# Fitting a minibinder to a tetratricopeptide repeat protein

How do you hold on to a surface that is greasy in one place and charged in the next? That was the problem posed by this site on a tetratricopeptide repeat domain protein from Cyanobacteriota. Its first helix offered aromatic and aliphatic side chains, interrupted by polar groups, while nearby loops carried charges of both signs.

The target sequence: MLLTFIFYQYQTVYRLAGRNEEAIAAYDQALQIKPDDPSAYYNKACAYSLQNQIELALENLQKAIQLDPEKYRELAKTDSDFDNIRHDPRFQALIQ

The starting binder, 80 residues long: NELSPEVEARFRRNAEKQLRVAGSDDPEGVEVQFRVLIEGSREAARLGMTEEQQVDYAIPKVKPALVEYGKEKMARDAAQ

Computed backbone of the complex, before any changes:
């Protein structure tokens, strides 16, 4: 449906623009529609990491990896959005 | 008055990452949003807006562009 497509796509604009707080809220709304969307969880993890909210970043990253381990484990290994939590033992355990 | 190279680089890095994250879903939709953000921010820069104002000016332009993109995509999918 066109409206669902537009609503789902428009969530990404805040991540592209670097608006982390608005991005998290938009991805939460997307997850009400599609609760199993690993890209939404991954993007929330990135936004939380950039806000230094380590526990929430790890929680959402774990969910994204659970849903698609090969893709998101590899992405997280090199994603600079996680640089401030990269040395945390819990992060290292998720990307192994 | 022109778009800061730093702002443009930030948008480009974010878009390239989203193509990797959401690439199997709809990479064209990410590119539409990126182009509209860039074009809107360039227009705002020509009007003398600050970098924060440029982003605020550009973001609302994305939704109408996605509506037009969505209509085109649905028409293409229906033609298959």
């Amino acid at each position: 449906m066109l409206l669902t497509f537009i609503f789902y796509q428009y969530q990404t604009v805040y991540r592209l623009a670097g608006r982390n707080e608005e991005a998290i809220a938009a991805y939460d709304q997307a997850l009400q529609i599609k609760p199993d969307d690993p890209s939404a969880y991954y993007n929330k993890a990135c936004a939380y990491s950039l806000q230094n909210q380590i526990e929430l970043a790890l929680e959402n990253l774990q969910k994204a990896i659970q849903l698609d381990p090969e893709k998101y484990r590899e992405l997280a290994k090199t994603d600079s959005d996680f640089d401030n939590i990269r040395h945390d033992p819990r992060f290292q355990a998720l990307i192994q | 008055n022109e778009l800061s190279p730093e702002v443009e680089a930030r948008f480009r890095r974010n878009a390239e990452k989203q193509l990797r994250v959401a690439g199997s879903d709809d990479p064209e939709g990410v590119e539409v949003q990126f182009r509209v953000l860039i074009e809107g921010s360039r227009e705002a820069a020509r009007l003398g807006m600050t970098e924060e104002q440029q982003v605020d000016y550009a973001i609302p332009k994305v939704k109408p562009a996605l509506v037009e993109y969505g209509k085109e995509k649905m028409a293409r999918d229906a033609a298959q």

Every structure and binding effect here was a computed estimate, with nothing measured. Each mutant was built on the running best, initially the starting binder, and compared with it.

## 1. Position 73

We began with arginine in place of Lys73, which lay in the binder's third helix against target Phe5. The prediction was that this mutant should bind as well as the running best. Arginine only grazed the ring, suggesting that close packing here mattered little. Lysine stayed.

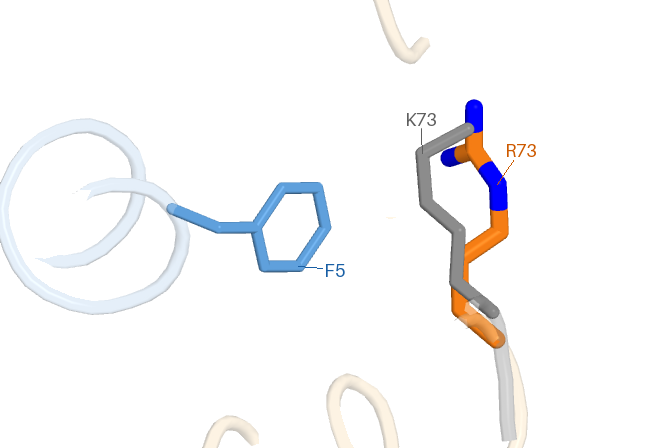
Arginine in place of Lys73 near target Phe5, with the old side chain gray, the new one orange and target residues blue. Here and below, any dashes link polar atoms that lie close in one sampled model; a bond that most other predictions lack is treated as absent in the text.

## 2. Position 26

Next came arginine in place of Asp26, a second-helix residue hydrogen-bonded to target Gln9. Relative to the running best, this did not alter the predicted association. Arginine lay against target Tyr8 and Gln9 and hydrogen-bonded to Ser39, perhaps trading one polar attachment for another. Aspartate was retained.

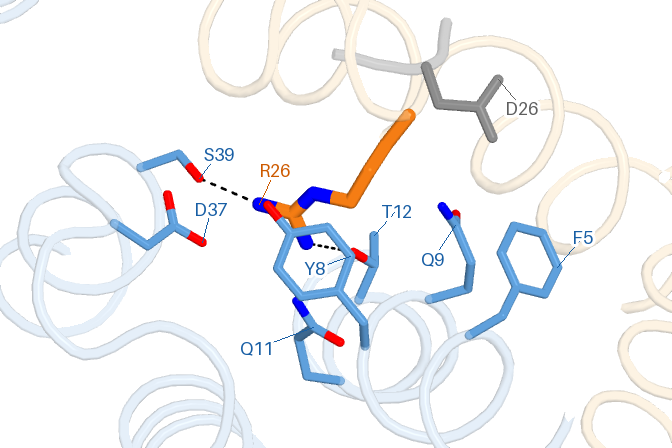
Arginine in place of Asp26, with target residues including Tyr8, Gln9 and Ser39.

## 3. Position 59

Methionine went in place of Ile59, which reached from the third helix to target Val13, Tyr14, Ala17 and Arg19. So here was the deal: modelled binding was about the same. Methionine kept all those partners except Ala17, apparently covering enough of the patch, and was not adopted.

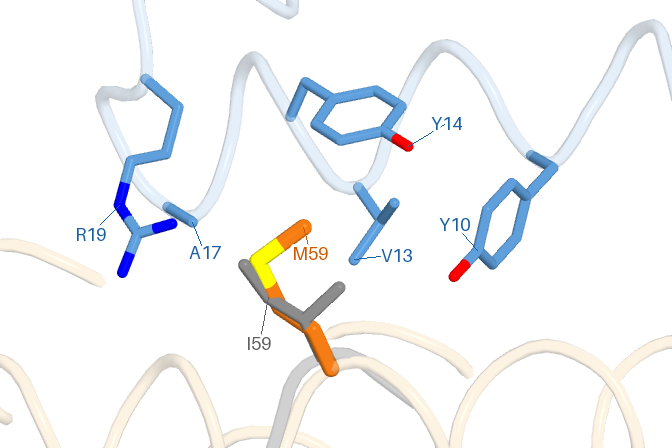
Methionine in place of Ile59, with target Tyr10, Val13, Tyr14, Ala17 and Arg19.

## 4. Position 18

What about glycine in place of Gln18? This first-helix glutamine rested on target Thr12 and Leu16 and hydrogen-bonded to Asn43. With this mutation, the binder was expected to bind worse. Glycine made no lasting contact, and the binder's Lys17, Arg20 and Asp26 lost contacts too. Removing the amide probably cost an anchor, though glycine could also have loosened the helix. Glutamine stayed.

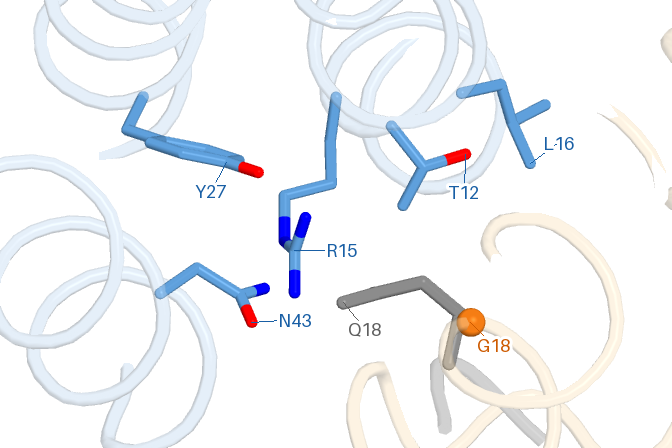
Glycine in place of Gln18, with target residues including Thr12, Leu16 and Asn43.

## 5. Position 59

Here we had threonine in place of Ile59, the residue spanning target Val13, Tyr14, Ala17 and Arg19. The mutant's computed interaction matched that of the running best. Threonine touched only Val13 and Tyr14. Since methionine had kept those too, they may have been the part of the patch that counted. Isoleucine remained.

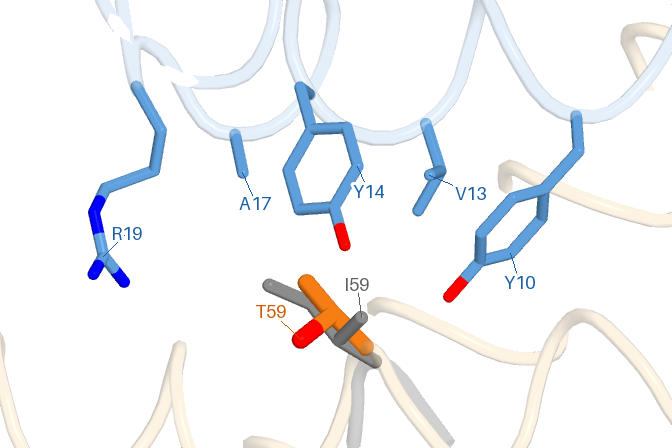
Threonine in place of Ile59, with target residues including Val13 and Tyr14.

## 6. Position 66

Further along the third helix came asparagine in place of Leu66, which sat against target Gln9 and Tyr10. The modelled complex appeared as stable as the running best. Asparagine merely brushed target Ile6, Gln9 and Tyr10, so snug hydrophobic packing seemed dispensable here. The mutation was set aside.

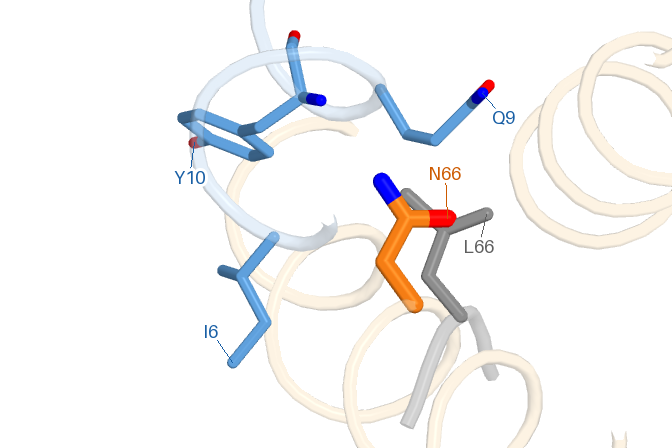
Asparagine in place of Leu66, with target Ile6, Gln9 and Tyr10.

## 7. Position 11

In the first helix, arginine went in place of Phe11, whose ring touched target Ala17. By prediction, this mutant should bind as tightly as the running best. Arginine still leaned on Ala17 and added a hydrogen bond to its backbone, possibly offsetting the lost ring. Phenylalanine stayed.

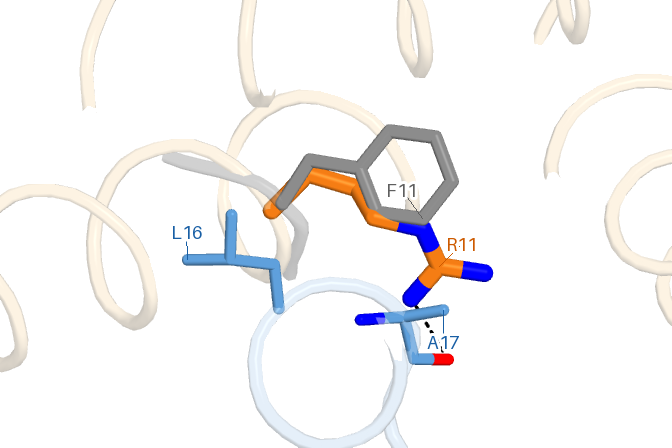
Arginine in place of Phe11, with target Leu16 and Ala17.

## 8. Position 20

Then came serine in place of Arg20, a first-helix residue lying against target Leu75. Relative to the running best, the computed association was unchanged. Serine scarcely reached target Lys71 and Leu75, which suggested that the long side chain had contributed little. Arginine was kept.

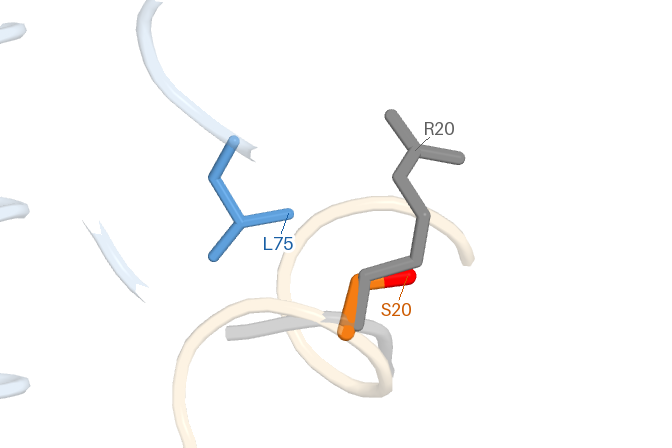
Serine in place of Arg20, with target Leu75.

## 9. Position 17

Consider asparagine in place of Lys17. From the first helix, lysine formed salt bridges with target Asp79 and Asp81, but also sat near the positive Arg15. The upshot was about the same predicted binding. Asparagine hydrogen-bonded to Asp79, and relief from repulsion may have balanced the lost salt bridges. Lysine remained.

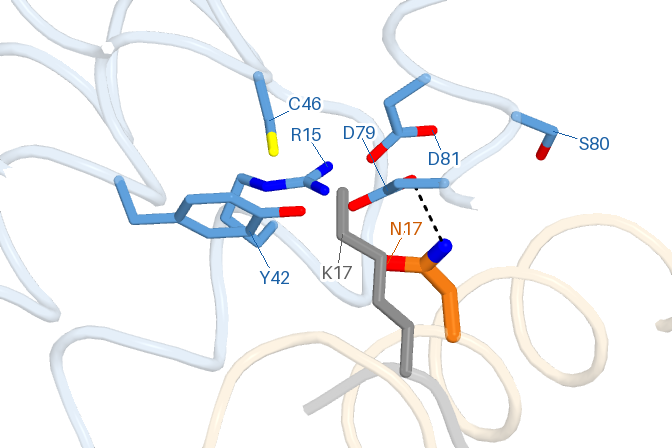
Asparagine in place of Lys17, with target residues including Arg15, Asp79 and Asp81.

## 10. Position 66

This mutant had methionine in place of Leu66, the neighbor of target Gln9 and Tyr10. If the swap was made, the binder was expected to bind equally well. Methionine contacted only Gln9. As with asparagine, a neutral replacement seemed tolerable despite reduced packing, and leucine stayed.

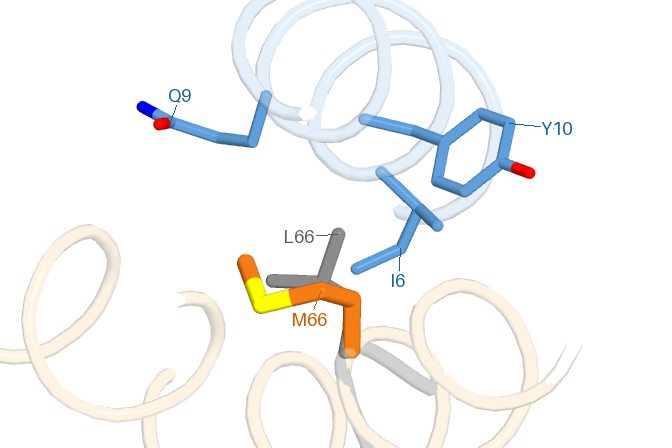
Methionine in place of Leu66, with target Ile6, Gln9 and Tyr10.

## 11. Position 55

Next was phenylalanine in place of Val55, a third-helix residue touching target Arg19. Carrying it, the binder formed a predicted interaction equal to that of the running best. The ring lay against Arg19 while the binder's Ile59 lost that contact, so the extra bulk perhaps only redistributed packing. Valine was retained.

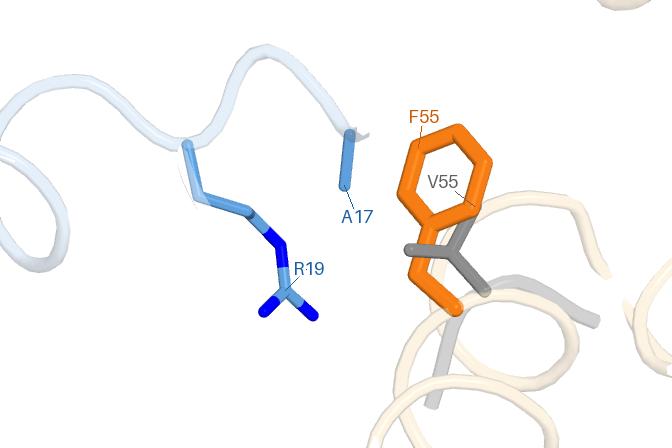
Phenylalanine in place of Val55, with target Ala17 and Arg19.

## 12. Position 66

Now take proline in place of Leu66, again facing target Gln9 and Tyr10. The computed complex appeared far less stable than the running best. No reliable binding arrangement emerged, so there were no contacts to interpret. Proline lacks the backbone hydrogen that a helix needs, and it probably distorted the third helix. It was rejected.

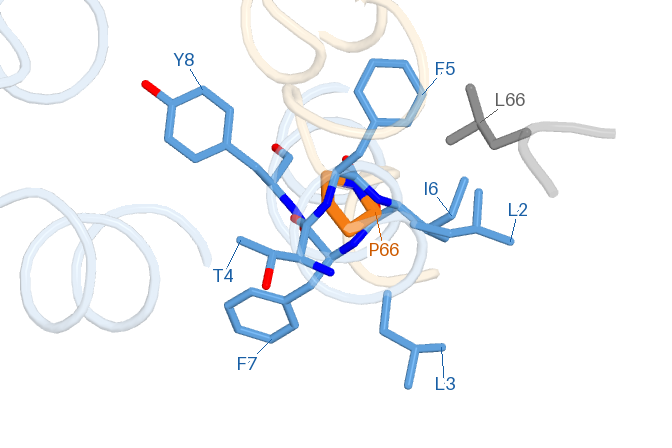
Proline in place of Leu66, overlaid on the earlier design's pose, with target residues Leu2 through Tyr8.

## 13. Position 63

Valine went in place of Lys63, which lay in the third helix against target Tyr10. This mutant should, by prediction, bind more tightly than the running best. Valine kept the Tyr10 contact, and a compact hydrocarbon plausibly suited that ring better than a flexible, charged chain. Other contacts shifted as well, with the binder's Leu37 moving from target Val13 to Ala17. This became the running best.

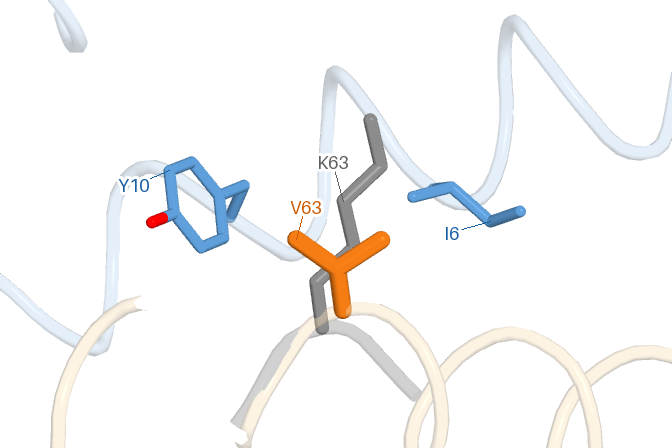
Valine in place of Lys63, with target Ile6 and Tyr10.

## 14. Position 27

We moved to arginine in place of Pro27, a second-helix residue with no persistent target contact. Relative to the running best, the mutation strengthened the predicted association. Arginine made no steady contact either, but the binder's Asp26 gained packing and a hydrogen bond with target Tyr8, and its Ala22 backbone bonded to target Lys71. The effect was presumably indirect, perhaps through a resettled backbone. Arg27 was carried forward alongside Val63.

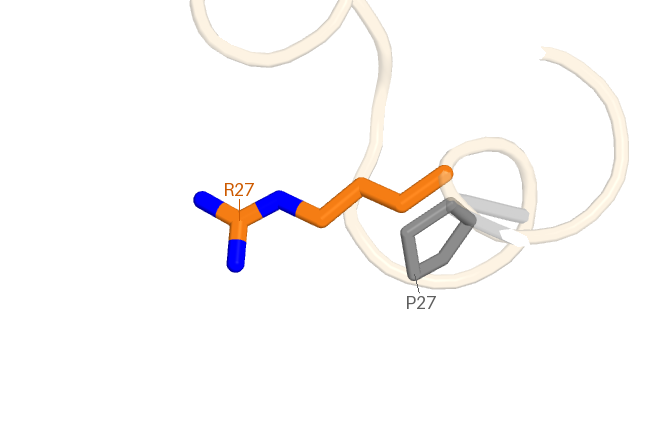
Arginine in place of Pro27, with no target residue close enough to be drawn.

## 15. Positions 26 and 56

This mutant combined valine in place of Asp26 with arginine in place of Asp56. Asp26 hydrogen-bonded to target Tyr8 and Gln9, while Asp56, in the third helix, formed a salt bridge with target Arg19. Here was the verdict: far worse predicted binding.

Val26 only skimmed target Phe5 and Gln9, and Arg56 held no steady contact. Losing polar attachments at separate parts of the site was a likely cause, though neither mutation could be blamed alone. Both were dropped.

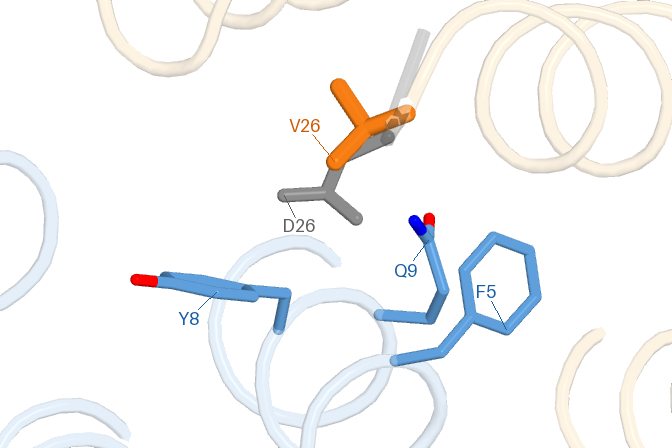
Valine in place of Asp26, with target Phe5, Tyr8 and Gln9.

## 16. Position 11

Then we had tyrosine in place of Phe11, the ring beside target Ala17. With that hydroxyl added, the binder was expected to bind better. Tyrosine touched the same alanine with no new hydrogen bond, so its own contacts did not explain the gain. A small repositioning may have helped: the binder's Val30 now met target Thr12, and its Glu52 backbone bonded to target Arg19. Tyr11 joined the running best.

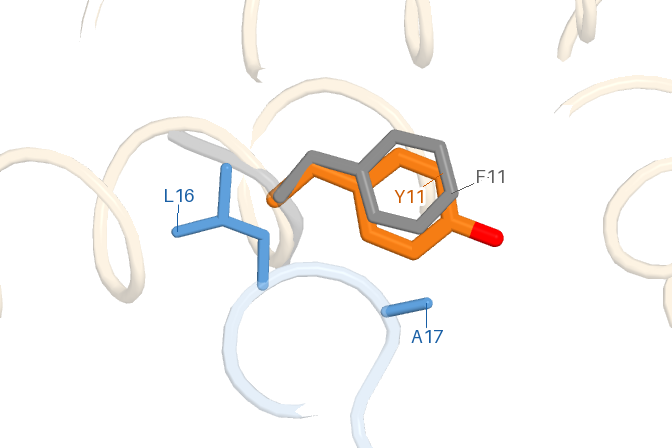
Tyrosine in place of Phe11, with target Leu16 and Ala17.

## 17. Positions 52 and 55

The third helix received arginine in place of Glu52 and glutamine in place of Val55. Glu52 had that backbone bond to target Arg19, and Val55 by now touched target Ala17 and Arg19. Carrying both mutations, the binder formed a predicted interaction stronger than that of the running best.

Gln55 preserved the packing and added hydrogen bonds to Arg19 and the Ala17 backbone. Arg52 lay against Arg19 despite their like charges. The new bonds offered a plausible explanation, but the mutations were never tested separately. Both were carried forward.

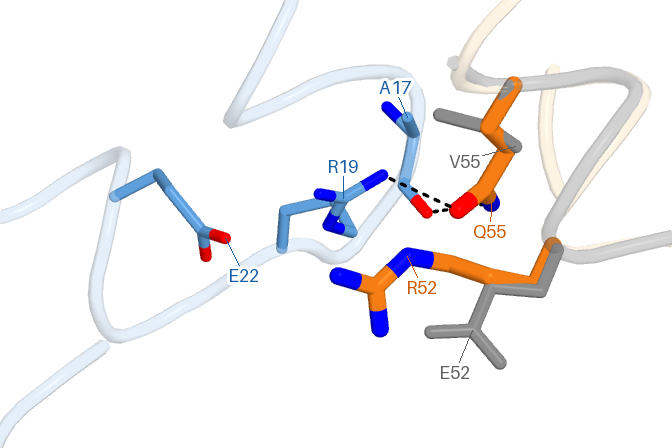
Glutamine in place of Val55 and arginine in place of Glu52, with target Ala17, Arg19 and Glu22.

## 18. Position 29

In the second helix, glutamate went in place of Gly29, which just grazed target Gln9. The modelled complex appeared less stable than the running best. Glutamate found no steady partner, the binder's Arg20 and Ala22 lost their backbone bonds to target Lys71, and its Asp26 lost the bond to target Tyr8. The added bulk or charge may have nudged this region out of position. Glycine stayed.

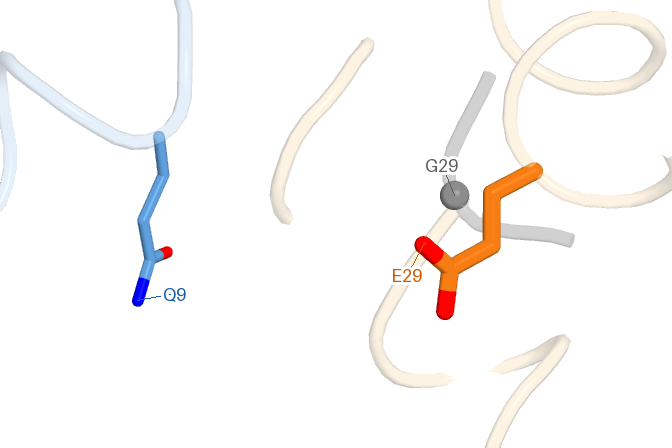
Glutamate in place of Gly29, with target Gln9.

## 19. Position 66

Here arginine went in place of Leu66, which now contacted target Ile6, Gln9 and Tyr10. The prediction was that this mutant should bind far less tightly than the running best. Arginine lay against target Phe5 and Gln9, while distant hydrogen bonds to target Asn43, Lys71 and Tyr72 disappeared. Asparagine and methionine had been tolerated on an earlier design, so reduced packing alone seemed an unlikely cause. More probably, accommodating a long, charged group shifted the whole binder. Leucine stayed.

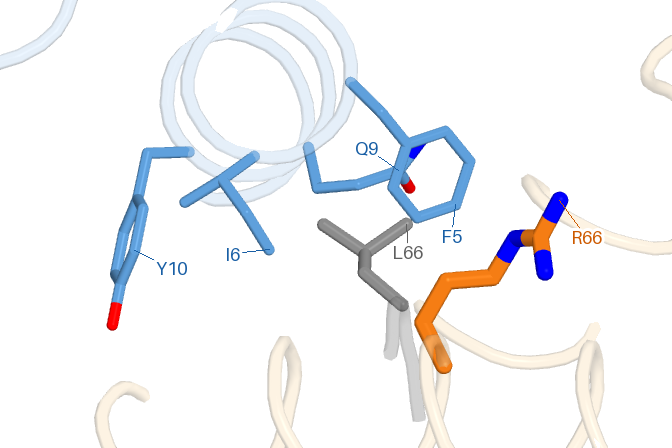
Arginine in place of Leu66, with target Phe5, Ile6, Gln9 and Tyr10.

## What this target wanted

The overall best was mutant 17, carrying Tyr11, Arg27, Arg52, Gln55 and Val63. It was predicted to bind far better than the starting design, with a confidently modelled interface.

Its sequence: NELSPEVEARYRRNAEKQLRVAGSDDREGVEVQFRVLIEGSREAARLGMTERQQQDYAIPKVVPALVEYGKEKMARDAAQ

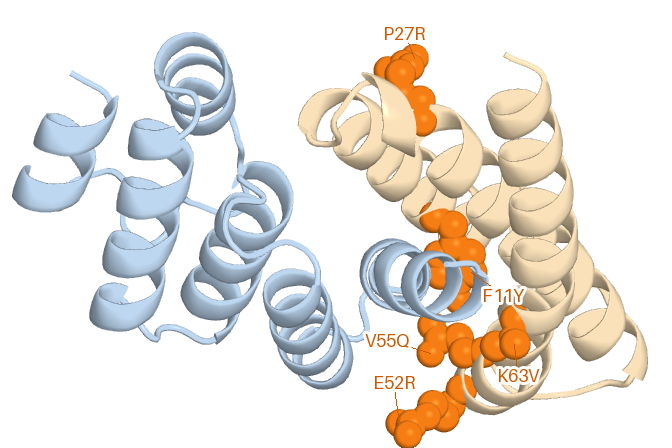
The final complex, with the target pale blue, the binder pale orange and side chains that differ from the start shown as orange spheres.

The predictions favored uncharged side chains along the middle of the binder's third helix. Ile59, Val62, Val63, Leu66 and Val67 covered target Ile6, Tyr10, Val13 and Tyr14. A compact hydrophobic residue was preferred at 63, while 59 and 66 accepted both methionine and a small polar group.

Around that strip, the predictions favored well-placed hydrogen bonds: the binder's Gln18 to target Asn43, its Asp26 to Tyr8 and Gln9, and its backbone at 20 to 22 to Lys71 and Tyr72. Target Arg19 was best served by keeping Asp56 and introducing Gln55 together with Arg52. Tyrosine at 11 and arginine at 27 were also preferred, apparently for indirect reasons, whereas the binder's 17, 20 and 73 tolerated the replacements tried.

The changes to avoid, on these predictions, were proline or arginine at 66, glycine at 18, glutamate at 29, and the combination of valine at 26 with arginine at 56.